The starting design is a 78-residue minibinder that sits against the CheX-like domain of a protein from Ferrimicrobium.

Target sequence: MQMTQWSSALLDGIHSLEGGILPSLVGEPEIHDEGIPANLPGAWVGLVGDRLSLQLGLVAEFVTLELLTANMIGKRDNLTDLEITDAIAEVVNVIGGVAKRMVIEADPSLRSGLPMFLFGRLRVPTGTTSEVFRLSTALGELHLVSISDSSDEL

Starting binder: YYVRIVSPSDDGPSVYVDLPLDEDSTISVEQIFKDAGLPIKNPDFKDLILEITIDEDGNIYLREYYNGKLLLFVEYPA

The predicted pose of the binder on its target:
Amino acid sequence: MQMTQWSSALLDGIHSLEGGILPSLVGEPEIHDEGIPANLPGAWVGLVGDRLSLQLGLVAEFVTLELLTANMIGKRDNLTDLEITDAIAEVVNVIGGVAKRMVIEADPSLRSGLPMFLFGRLRVPTGTTSEVFRLSTALGELHLVSISDSSDEL
Amino acid sequence: YYVRIVSPSDDGPSVYVDLPLDEDSTISVEQIFKDAGLPIKNPDFKDLILEITIDEDGNIYLREYYNGKLLLFVEYPA
């Protein structure tokens, strides 16, 4: 598996956020490029600058997203879809922000878009470089999907 | 179908808009929030453009741009 130019920044970001906005991990993240879990719901955010780009998704089984949300807001049950989508959008946005700060010297022009919660059956474009960080937690598996281009163009 | 666009907030609940994906459209995030009667929290909203296209087979393509550079591209298959 090839590591992307974002790989170290994202791994550092994951470790810096575990035990806080992310749950404590069971073991190390497993990194693979064998496929994007396109049928899982989650939140996505893009980052783009003159040199670097990233599309970042945090996806999981919906029950795992519920559990993560419950932990974040301290509410054991009766979570609304709005609470879940807001919480997961915040998590992906924070991860993106930490990763951006790790690489900002390489591309000071980086800007992020707004996080978007995507429902339904999704595909991302073929022919791009992807990495999936499988994060094992007590709440279930989270998948951090990283899609980047090795050129200056998207 | 729709996408939920979230504007995070440091000091309260996030605001959001559910954008329908049912017709070809090009529109800034600023205009999306204005049309919904929601606050514009970030001056970059005017520079964030969403493009929705629907092909002959009914596949929906959602793209987000910042100043002409692609931020996000997803497909909703027919």
């Amino acid at each position: 598996m090839q590591m992307t130019q974002w790989s170290s920044a994202l791994l550092d970001g994951i470790h810096s956020l575990e035990g806080g906005i992310l749950p404590s991990l069971v073991g190390e993240p497993e990194i693979h490029d064998e496929g994007i879990p396109a049928n899982l719901p989650g939140a996505w955010v893009g980052l783009v600058g003159d040199r670097l780009s990233l599309q970042l998704g945090l996806v999981a089984e919906f029950v795992t997203l519920e559990l993560l949300t419950a932990n974040m807001i301290g509410k054991r049950d009766n979570l609304t879809d709005l609470e879940i989508t807001d919480a997961i959008a915040e998590v992906v946005n924070v991860i993106g922000g930490v990763a951006k700060r790790m690489v900002i010297e390489a591309d000071p022009s980086l800007r992020s878009g707004l996080p978007m919660f995507l429902f339904g059956r999704l595909r991302v474009p073929t022919g791009t470089t992807s990495e999936v960080f499988r994060l094992s937690t007590a709440l279930g598996e989270l998948h951090l999907v990283s899609i980047s281009d090795s050129s200056d163009e998207l | 179908y729709y996408v939920r666009i979230v504007s995070p907030s440091d000091d309260g609940p996030s605001v959001y808009v559910d954008l329908p994906l049912d017709e070809d459209s090009t529109i800034s995030v600023e205009q999306i929030f204005k049309d919904a009667g929601l606050p514009i929290k970030n001056p970059d909203f005017k520079d964030l453009i969403l493009e929705i296209t629907i092909d002959e087979d009914g596949n929906i393509y959602l793209r987000e741009y910042y100043n002409g550079k692609l931020l996000l591209f997803v497909e909703y298959p027919a």

The binder's first strand pairs with the backbone of target Pro115 and Phe117, while its hydrophobic side chains cover target Leu114, Met116 and Leu118. Its sixth strand crosses target Trp44, Gln55 and Arg123. All structures and outcomes here are computed rather than measured, so real binding may differ. Each design is compared with the parent sequence, the best so far, and replacements are always in the binder.

Problem: Should Ser7→His, Lys46→Phe and Phe73→Glu go into affinity maturation? Ser7 and Lys46 have no lasting target contacts, while Phe73 rests on target Pro125 and makes a backbone hydrogen bond to target Gln55.

Solution: Yes, they are predicted to boost binding, and this becomes the parent sequence. The binder shifts, and His7 meets target Leu114. Phe46 settles between target segments Gly46–Val48 and Arg111–Gly113, bonding to the Ser112 backbone. Glu73 forms a backbone hydrogen bond and a salt bridge with target Arg123. Both ring burial and charge pairing plausibly help, though their contributions cannot be separated.

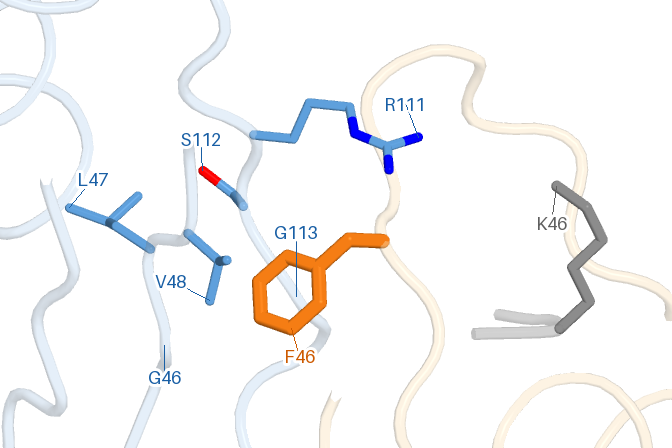
Lys46→Phe by target Val48 and Arg111–Gly113, with the old binder overlaid on the new pose (old side chain gray, new orange, target blue). Throughout, dashed lines are the polar contacts of just the one model drawn; some don't hold up in repeat predictions, and the text doesn't count them.

Problem: Are Asp44→Ser, Phe46→Asp and Val74→Arg harmful or helpful to the complex? Asp44 and the well-packed Phe46 both bond to the backbone of target Ser112, and Val74 touches target Gly120 and Arg121.

Solution: Harmful, in the prediction. Ser44 loses its backbone bond and Asp46 disengages, although Arg74 reaches target Trp44, Leu118 and Leu122. A small charged group probably cannot fill the largely nonpolar site that the ring occupies.

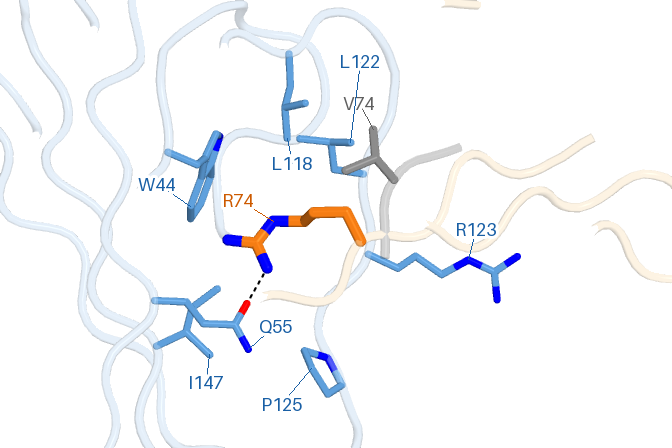
Val74→Arg near target Trp44, Leu118 and Leu122.

Problem: What happens to affinity with Phe45→Val, Tyr66→Ile and Tyr76→Val? Phe45 covers target Gly113 and Leu114, Tyr66 covers target Val48, and both hydrogen-bond to target Arg111. Tyr76 lies on target Phe119 and Gly120.

Solution: Predicted affinity falls. Val45 and Ile66 keep their packing partners but lose the hydrogen bonds, and Val76 only grazes target Phe119. The smaller side chains likely leave a looser fit.

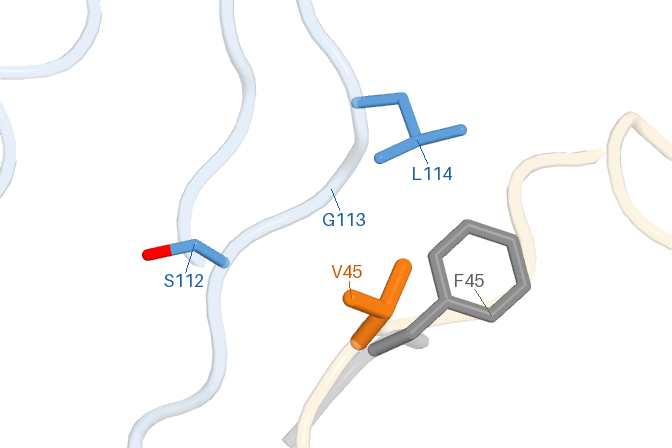
Phe45→Val beside target Ser112, Gly113 and Leu114.

Problem: Should Phe33→His and Leu72→Pro be carried forward? Phe33, in the helix, touches target Leu114, and Leu72, in the sixth strand, touches target Trp44 and Leu122.

Solution: No, they are expected to undermine binding severely. His33 loses contact, and Pro72 faces target Gln55, Pro125 and Ile147 instead. Both original hydrophobic contacts disappear, and proline may also distort the strand.

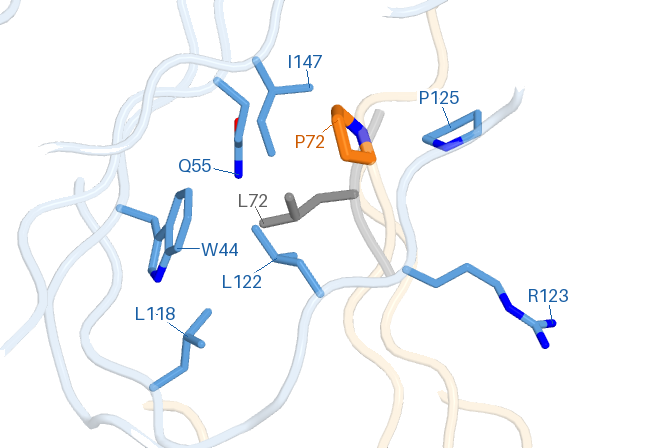
Leu72→Pro among target Trp44, Gln55, Leu122 and Pro125.

Problem: Do Asp44→Ala, Leu70→His and Glu73→Phe help or harm the complex? Asp44 bonds to target Ser112, Leu70 touches target Pro125, and Glu73 pairs with target Arg123.

Solution: They are predicted to harm it. Ala44 bonds to target Arg111 instead, and His70 keeps the same partner. Phe73 retains the backbone bond to target Arg123 but cannot form the salt bridge, a likely part of the cost.

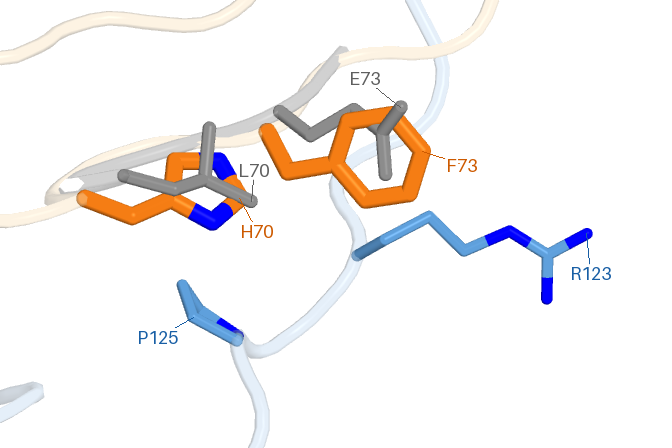
Glu73→Phe and Leu70→His with target Arg123 and Pro125.

Problem: How does affinity respond to Tyr1→Arg and Phe45→Tyr? Tyr1 has no stable target contact, while Phe45 lies against target Gly113 and Leu114 and bonds through its backbone to target Arg111.

Solution: Modelled affinity rises, and both replacements join the parent sequence. The contacts do not explain the gain: Arg1 finds no partner, Tyr45 only brushes target Arg111 and Ser112, and binder Tyr66 loses its hydrogen bond.

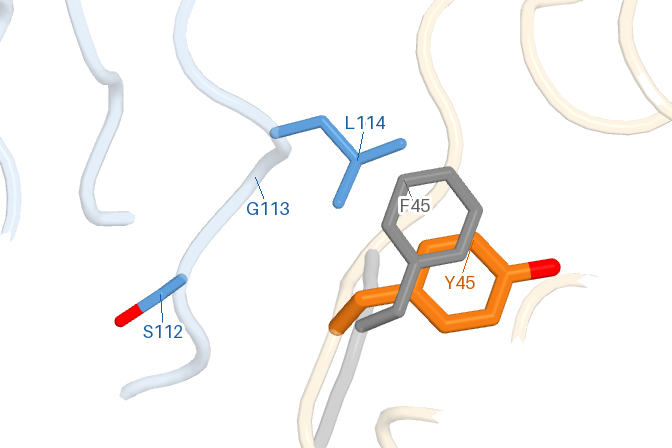
Phe45→Tyr alongside target Ser112, Gly113 and Leu114.

Problem: Do Gly12→Asp and Ile27→Phe belong in affinity maturation? Neither Gly12, in a loop, nor Ile27, in the third strand, consistently touches the target.

Solution: No, predicted binding weakens. The new residues also stay off the target, so contacts offer no explanation. Strain within the binder's own fold is one possibility.

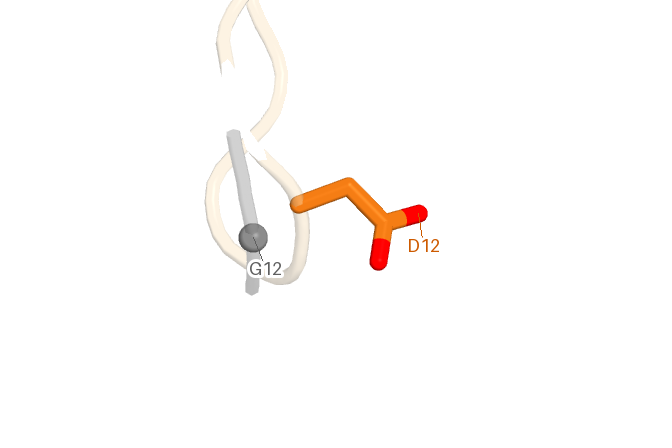
Gly12→Asp, with no target residue close enough to show.

Problem: Are Lys69→His, Leu72→Val and Glu73→Asn helpful or harmful? Lys69 and Glu73 form salt bridges with target Asp149 and Arg123, respectively, and Leu72 sits against target Trp44 and Leu122.

Solution: Very harmful to modelled binding. The binder shifts, placing His69 on target Val48, Val72 on target Met116, and Asn73 by target Gln55 and Pro125. Losing both salt bridges and the leucine's packing probably unseats the sixth strand.

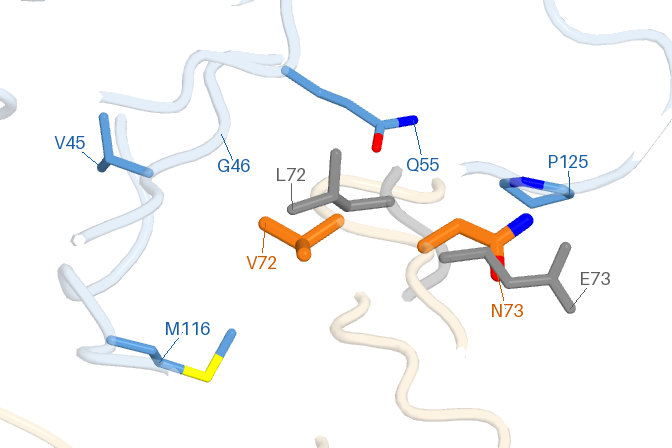
Leu72→Val and Glu73→Asn near target Gln55, Met116 and Pro125, with the old binder overlaid on the new pose.

Problem: What happens to affinity when Pro8→Tyr, Asp44→Trp and Phe46→His are introduced? Pro8 touches target Pro115, Asp44 bonds to target Ser112, and Phe46 nestles between target Val48 and Arg111–Gly113.

Solution: Computed affinity falls sharply. Tyr8 reaches target Glu90 and Trp44 lies on target Ser112 and Gly113, but His46 holds no contact. As with aspartate, a more polar residue at binder position 46 seems unable to anchor the loop.

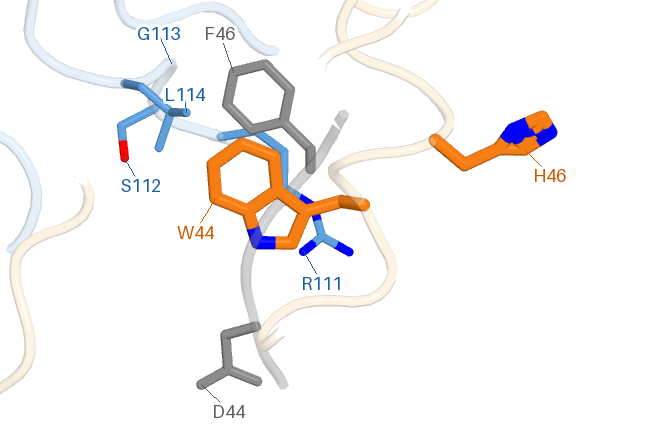
Phe46→His and Asp44→Trp by target Arg111–Leu114, with the old binder overlaid on the new pose.

Problem: Should Tyr16→Phe, Leu62→Phe and Tyr76→Ala be kept? Tyr16 rests on target Leu82, Leu62 grazes target Leu118, and Tyr76 covers target Phe119 and Gly120.

Solution: They are optional, since predicted binding is about the same, and the parent sequence stays. Phe16 keeps its partner, Phe62 fits more closely against target Leu118, and Ala76 gives up most of its contact. The gain and loss may cancel.

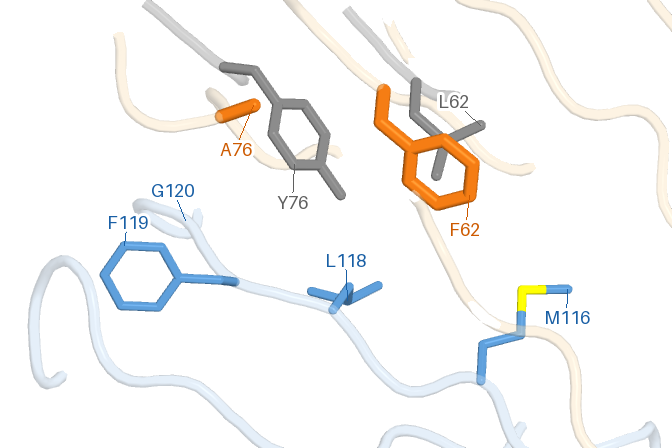
Tyr76→Ala and Leu62→Phe with target Leu118, Phe119 and Gly120.

Problem: Is the complex helped or harmed by Val6→Ala, Glu64→Gln and Leu70→Tyr? Val6 touches target Ala89 and pairs with target Pro115, Glu64 skims target Gln55 and Met116, and Leu70 meets target Pro125.

Solution: Harmed, by prediction. Gln64 settles on target Met116 and Tyr70 keeps the same partner. Ala6 preserves the backbone pairing but no longer reaches target Ala89, which may leave a gap beside that helix.

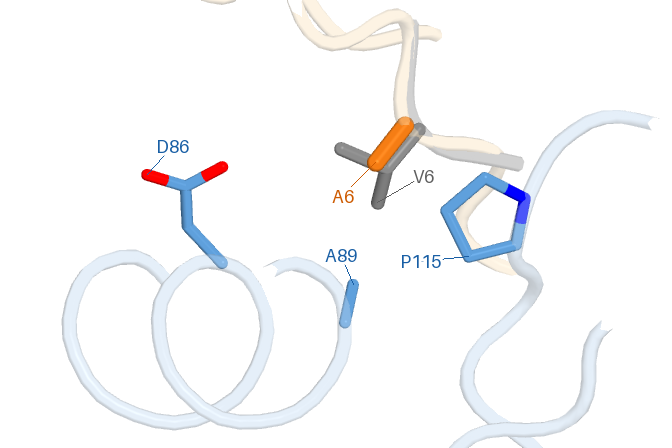
Val6→Ala near target Asp86, Ala89 and Pro115.

Problem: Where does affinity go with Arg4→Tyr, Leu71→Gly and Glu75→Val? Arg4 hydrogen-bonds to target Thr85 and Phe117, and Leu71 touches target Gln55. Glu75 pairs with the backbone of target Arg121 and the charge of target Arg123.

Solution: Predicted affinity drops steeply, and the binder shifts. Tyr4 gains target Phe119 but loses the Thr85 hydrogen bond, Gly71 makes only faint contact, and Val75 moves its backbone bond to target Arg123. With less packing and one salt bridge gone, the sixth strand appears to slip out of register.

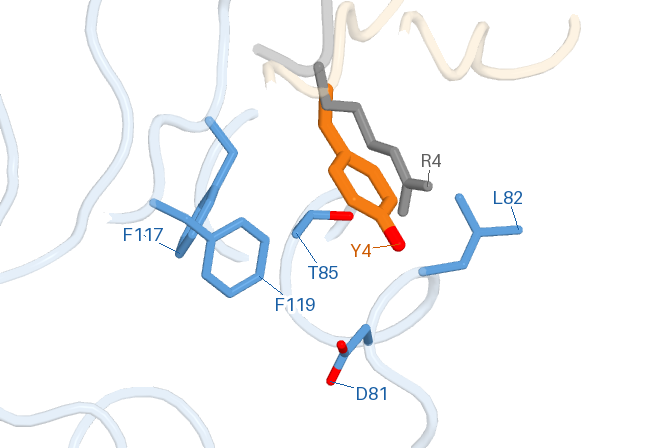
Arg4→Tyr among target Thr85, Phe117 and Phe119.

Problem: Should Gly12→Asp, Ser14→Asp and Val29→Tyr enter affinity maturation? Gly12 is clear of the target, Ser14 hydrogen-bonds to target Asp86, and Val29 just reaches target Leu114 and Met116.

Solution: No, they are expected to weaken binding. Tyr29 meets both its neighbors more fully and Asp12 remains unengaged. Asp14 puts a negative charge beside target Asp86, probably trading a hydrogen bond for repulsion.

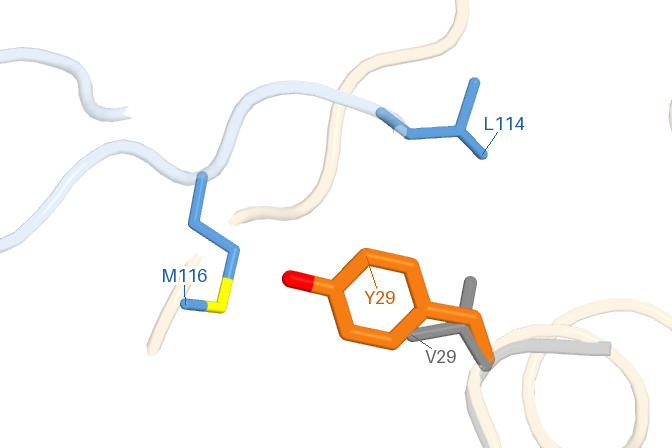
Val29→Tyr with target Leu114 and Met116.

Problem: Are Leu72→Pro, Glu73→Asp and Glu75→Met harmful or helpful? Leu72 contacts target Trp44 and Leu122, and both glutamates form salt bridges with target Arg123.

Solution: Strongly harmful in the computed complex. Asp73 keeps its salt bridge, but Met75 retains only the backbone bond to target Arg121. Pro72 again moves to target Gln55, Pro125 and Ile147. The lost charge and displaced packing are both plausible causes.

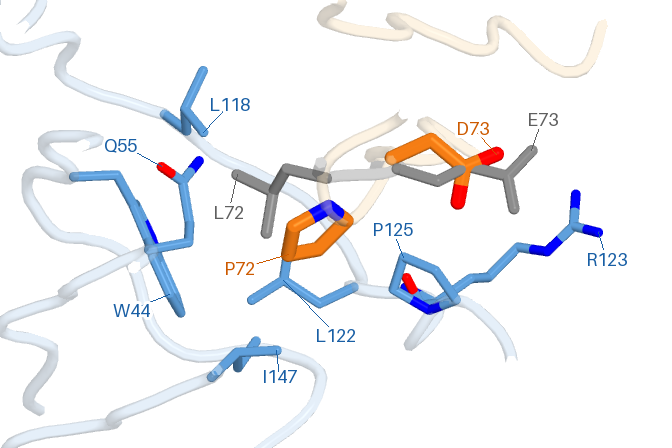
Leu72→Pro and Glu73→Asp near target Trp44, Leu122, Arg123 and Pro125.

Problem: What do Leu50→His, Lys69→Ile and Leu70→Pro do to affinity? Leu50 touches target Met116, Lys69 pairs with target Asp149, and Leu70 rests on target Pro125.

Solution: Modelled affinity falls. His50 hardly reaches target Met116, Ile69 exchanges the salt bridge for a glancing contact with target Val48, and Pro70 disengages. These losses likely add up.

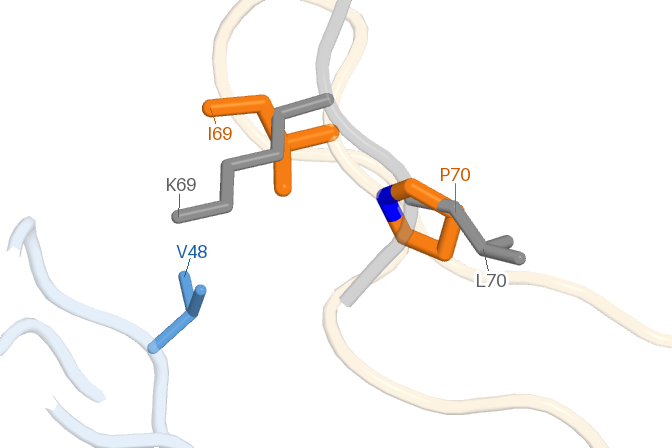
Lys69→Ile and Leu70→Pro with target Val48, the old binder overlaid on the new pose.

Problem: Should Val3→Glu, Ile5→Tyr and Leu50→Ser go forward? All three original residues touch target Met116, with Val3 also on target Leu118 and Ile5 on target Leu114.

Solution: No, they undermine predicted binding. Glu3 keeps its neighbors, Tyr5 loses target Leu114, and Ser50 loses contact. This greasy stretch probably offers little compensation for burying polar groups.

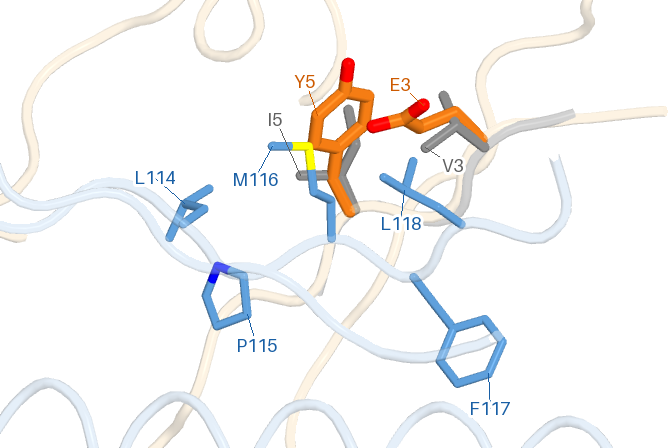
Val3→Glu and Ile5→Tyr along target Leu114–Leu118.

Problem: Do Tyr66→Thr and Glu75→Pro harm or help the complex? Tyr66 lies on target Val48, while Glu75 bonds to the backbone of target Arg121 and forms a salt bridge with target Arg123.

Solution: They are predicted to harm it greatly. Thr66 still touches target Val48, and Pro75 touches both arginines but bonds to neither. Proline has no charge or backbone NH, which likely accounts for the missing bonds.

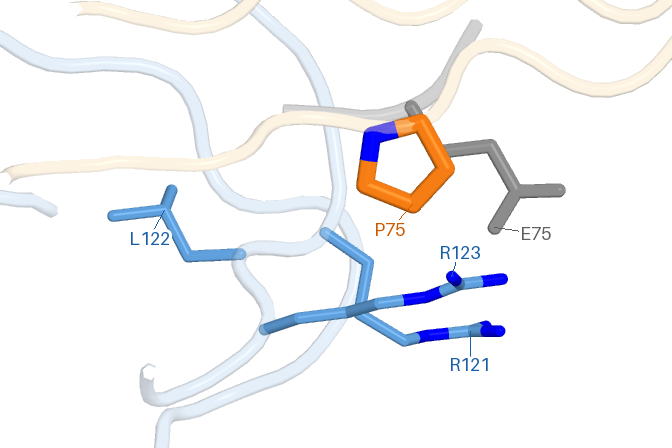
Glu75→Pro beside target Arg121, Leu122 and Arg123.

Problem: What happens to affinity with Phe46→Gln and Glu75→Asp? Phe46 fills the site by target Val48 and Arg111–Gly113, and Glu75 holds target Arg121 and Arg123.

Solution: Expected affinity falls sharply. Gln46 leaves the site, and Asp75 touches target Arg123 but forms neither the salt bridge nor the backbone bond. Aspartate may be too short, or losing the ring may loosen the wider interface.

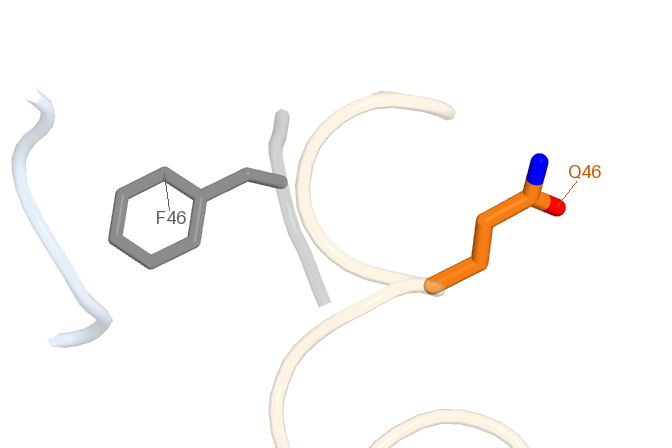
Phe46→Gln, with the old binder overlaid on the new pose and no target residue near enough to show.

Problem: Should Val29→Lys, Leu48→Ser and Glu51→Ser go into affinity maturation? Val29 lightly touches target Leu114 and Met116. In the fourth strand, Leu48 skims target Met116 and Glu51 has no regular partner.

Solution: Yes, they are predicted to boost binding, and all three are kept. Lys29 lies along target Leu114 and Met116 and hydrogen-bonds to the Leu114 backbone, while neither serine engages the target. Lysine's nonpolar stem and polar tip may suit this spot, though the serines could contribute indirectly.

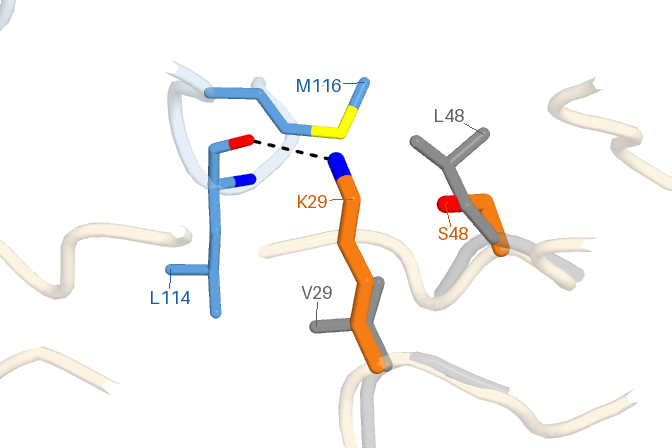
Val29→Lys and Leu48→Ser near target Leu114 and Met116.

This last design is the best overall, with far better predicted binding than the start. It carries Tyr1→Arg, Ser7→His, Val29→Lys, Phe45→Tyr, Lys46→Phe, Leu48→Ser, Glu51→Ser and Phe73→Glu.

Final binder: RYVRIVHPSDDGPSVYVDLPLDEDSTISKEQIFKDAGLPIKNPDYFDSILSITIDEDGNIYLREYYNGKLLLEVEYPA

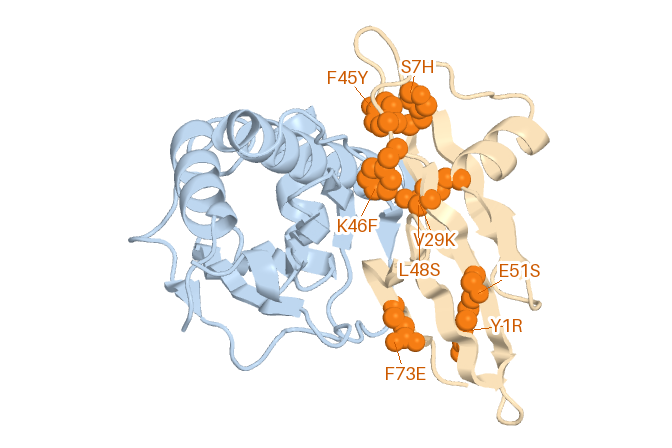
The whole final complex, with the target pale blue, the binder pale orange and side chains that differ from the start as orange spheres.

Because replacements always come in groups, preferences at single positions are inferences. The predictions favor a binder that pairs with the target's backbone in two places: binder Arg4 and Val6 with target Phe117 and Pro115, and binder Glu73 and Glu75 with target Arg123 and Arg121. They also favor complementary charges, with both glutamates on target Arg123 and binder Lys69 on target Asp149.

For packing, they favor binder Phe46 between target Gly46–Val48 and Arg111–Gly113, and binder Leu72 against target Trp44 and Leu122. Hydrophobic side chains at binder positions 3, 5, 33 and 50 cover target Leu114, Met116 and Leu118, where binder Lys29 adds packing and a hydrogen bond. The predictions disfavor designs with a polar residue at binder position 46, an acid beside target Asp86, proline in the sixth strand, or any of the tested substitutes for binder Glu75.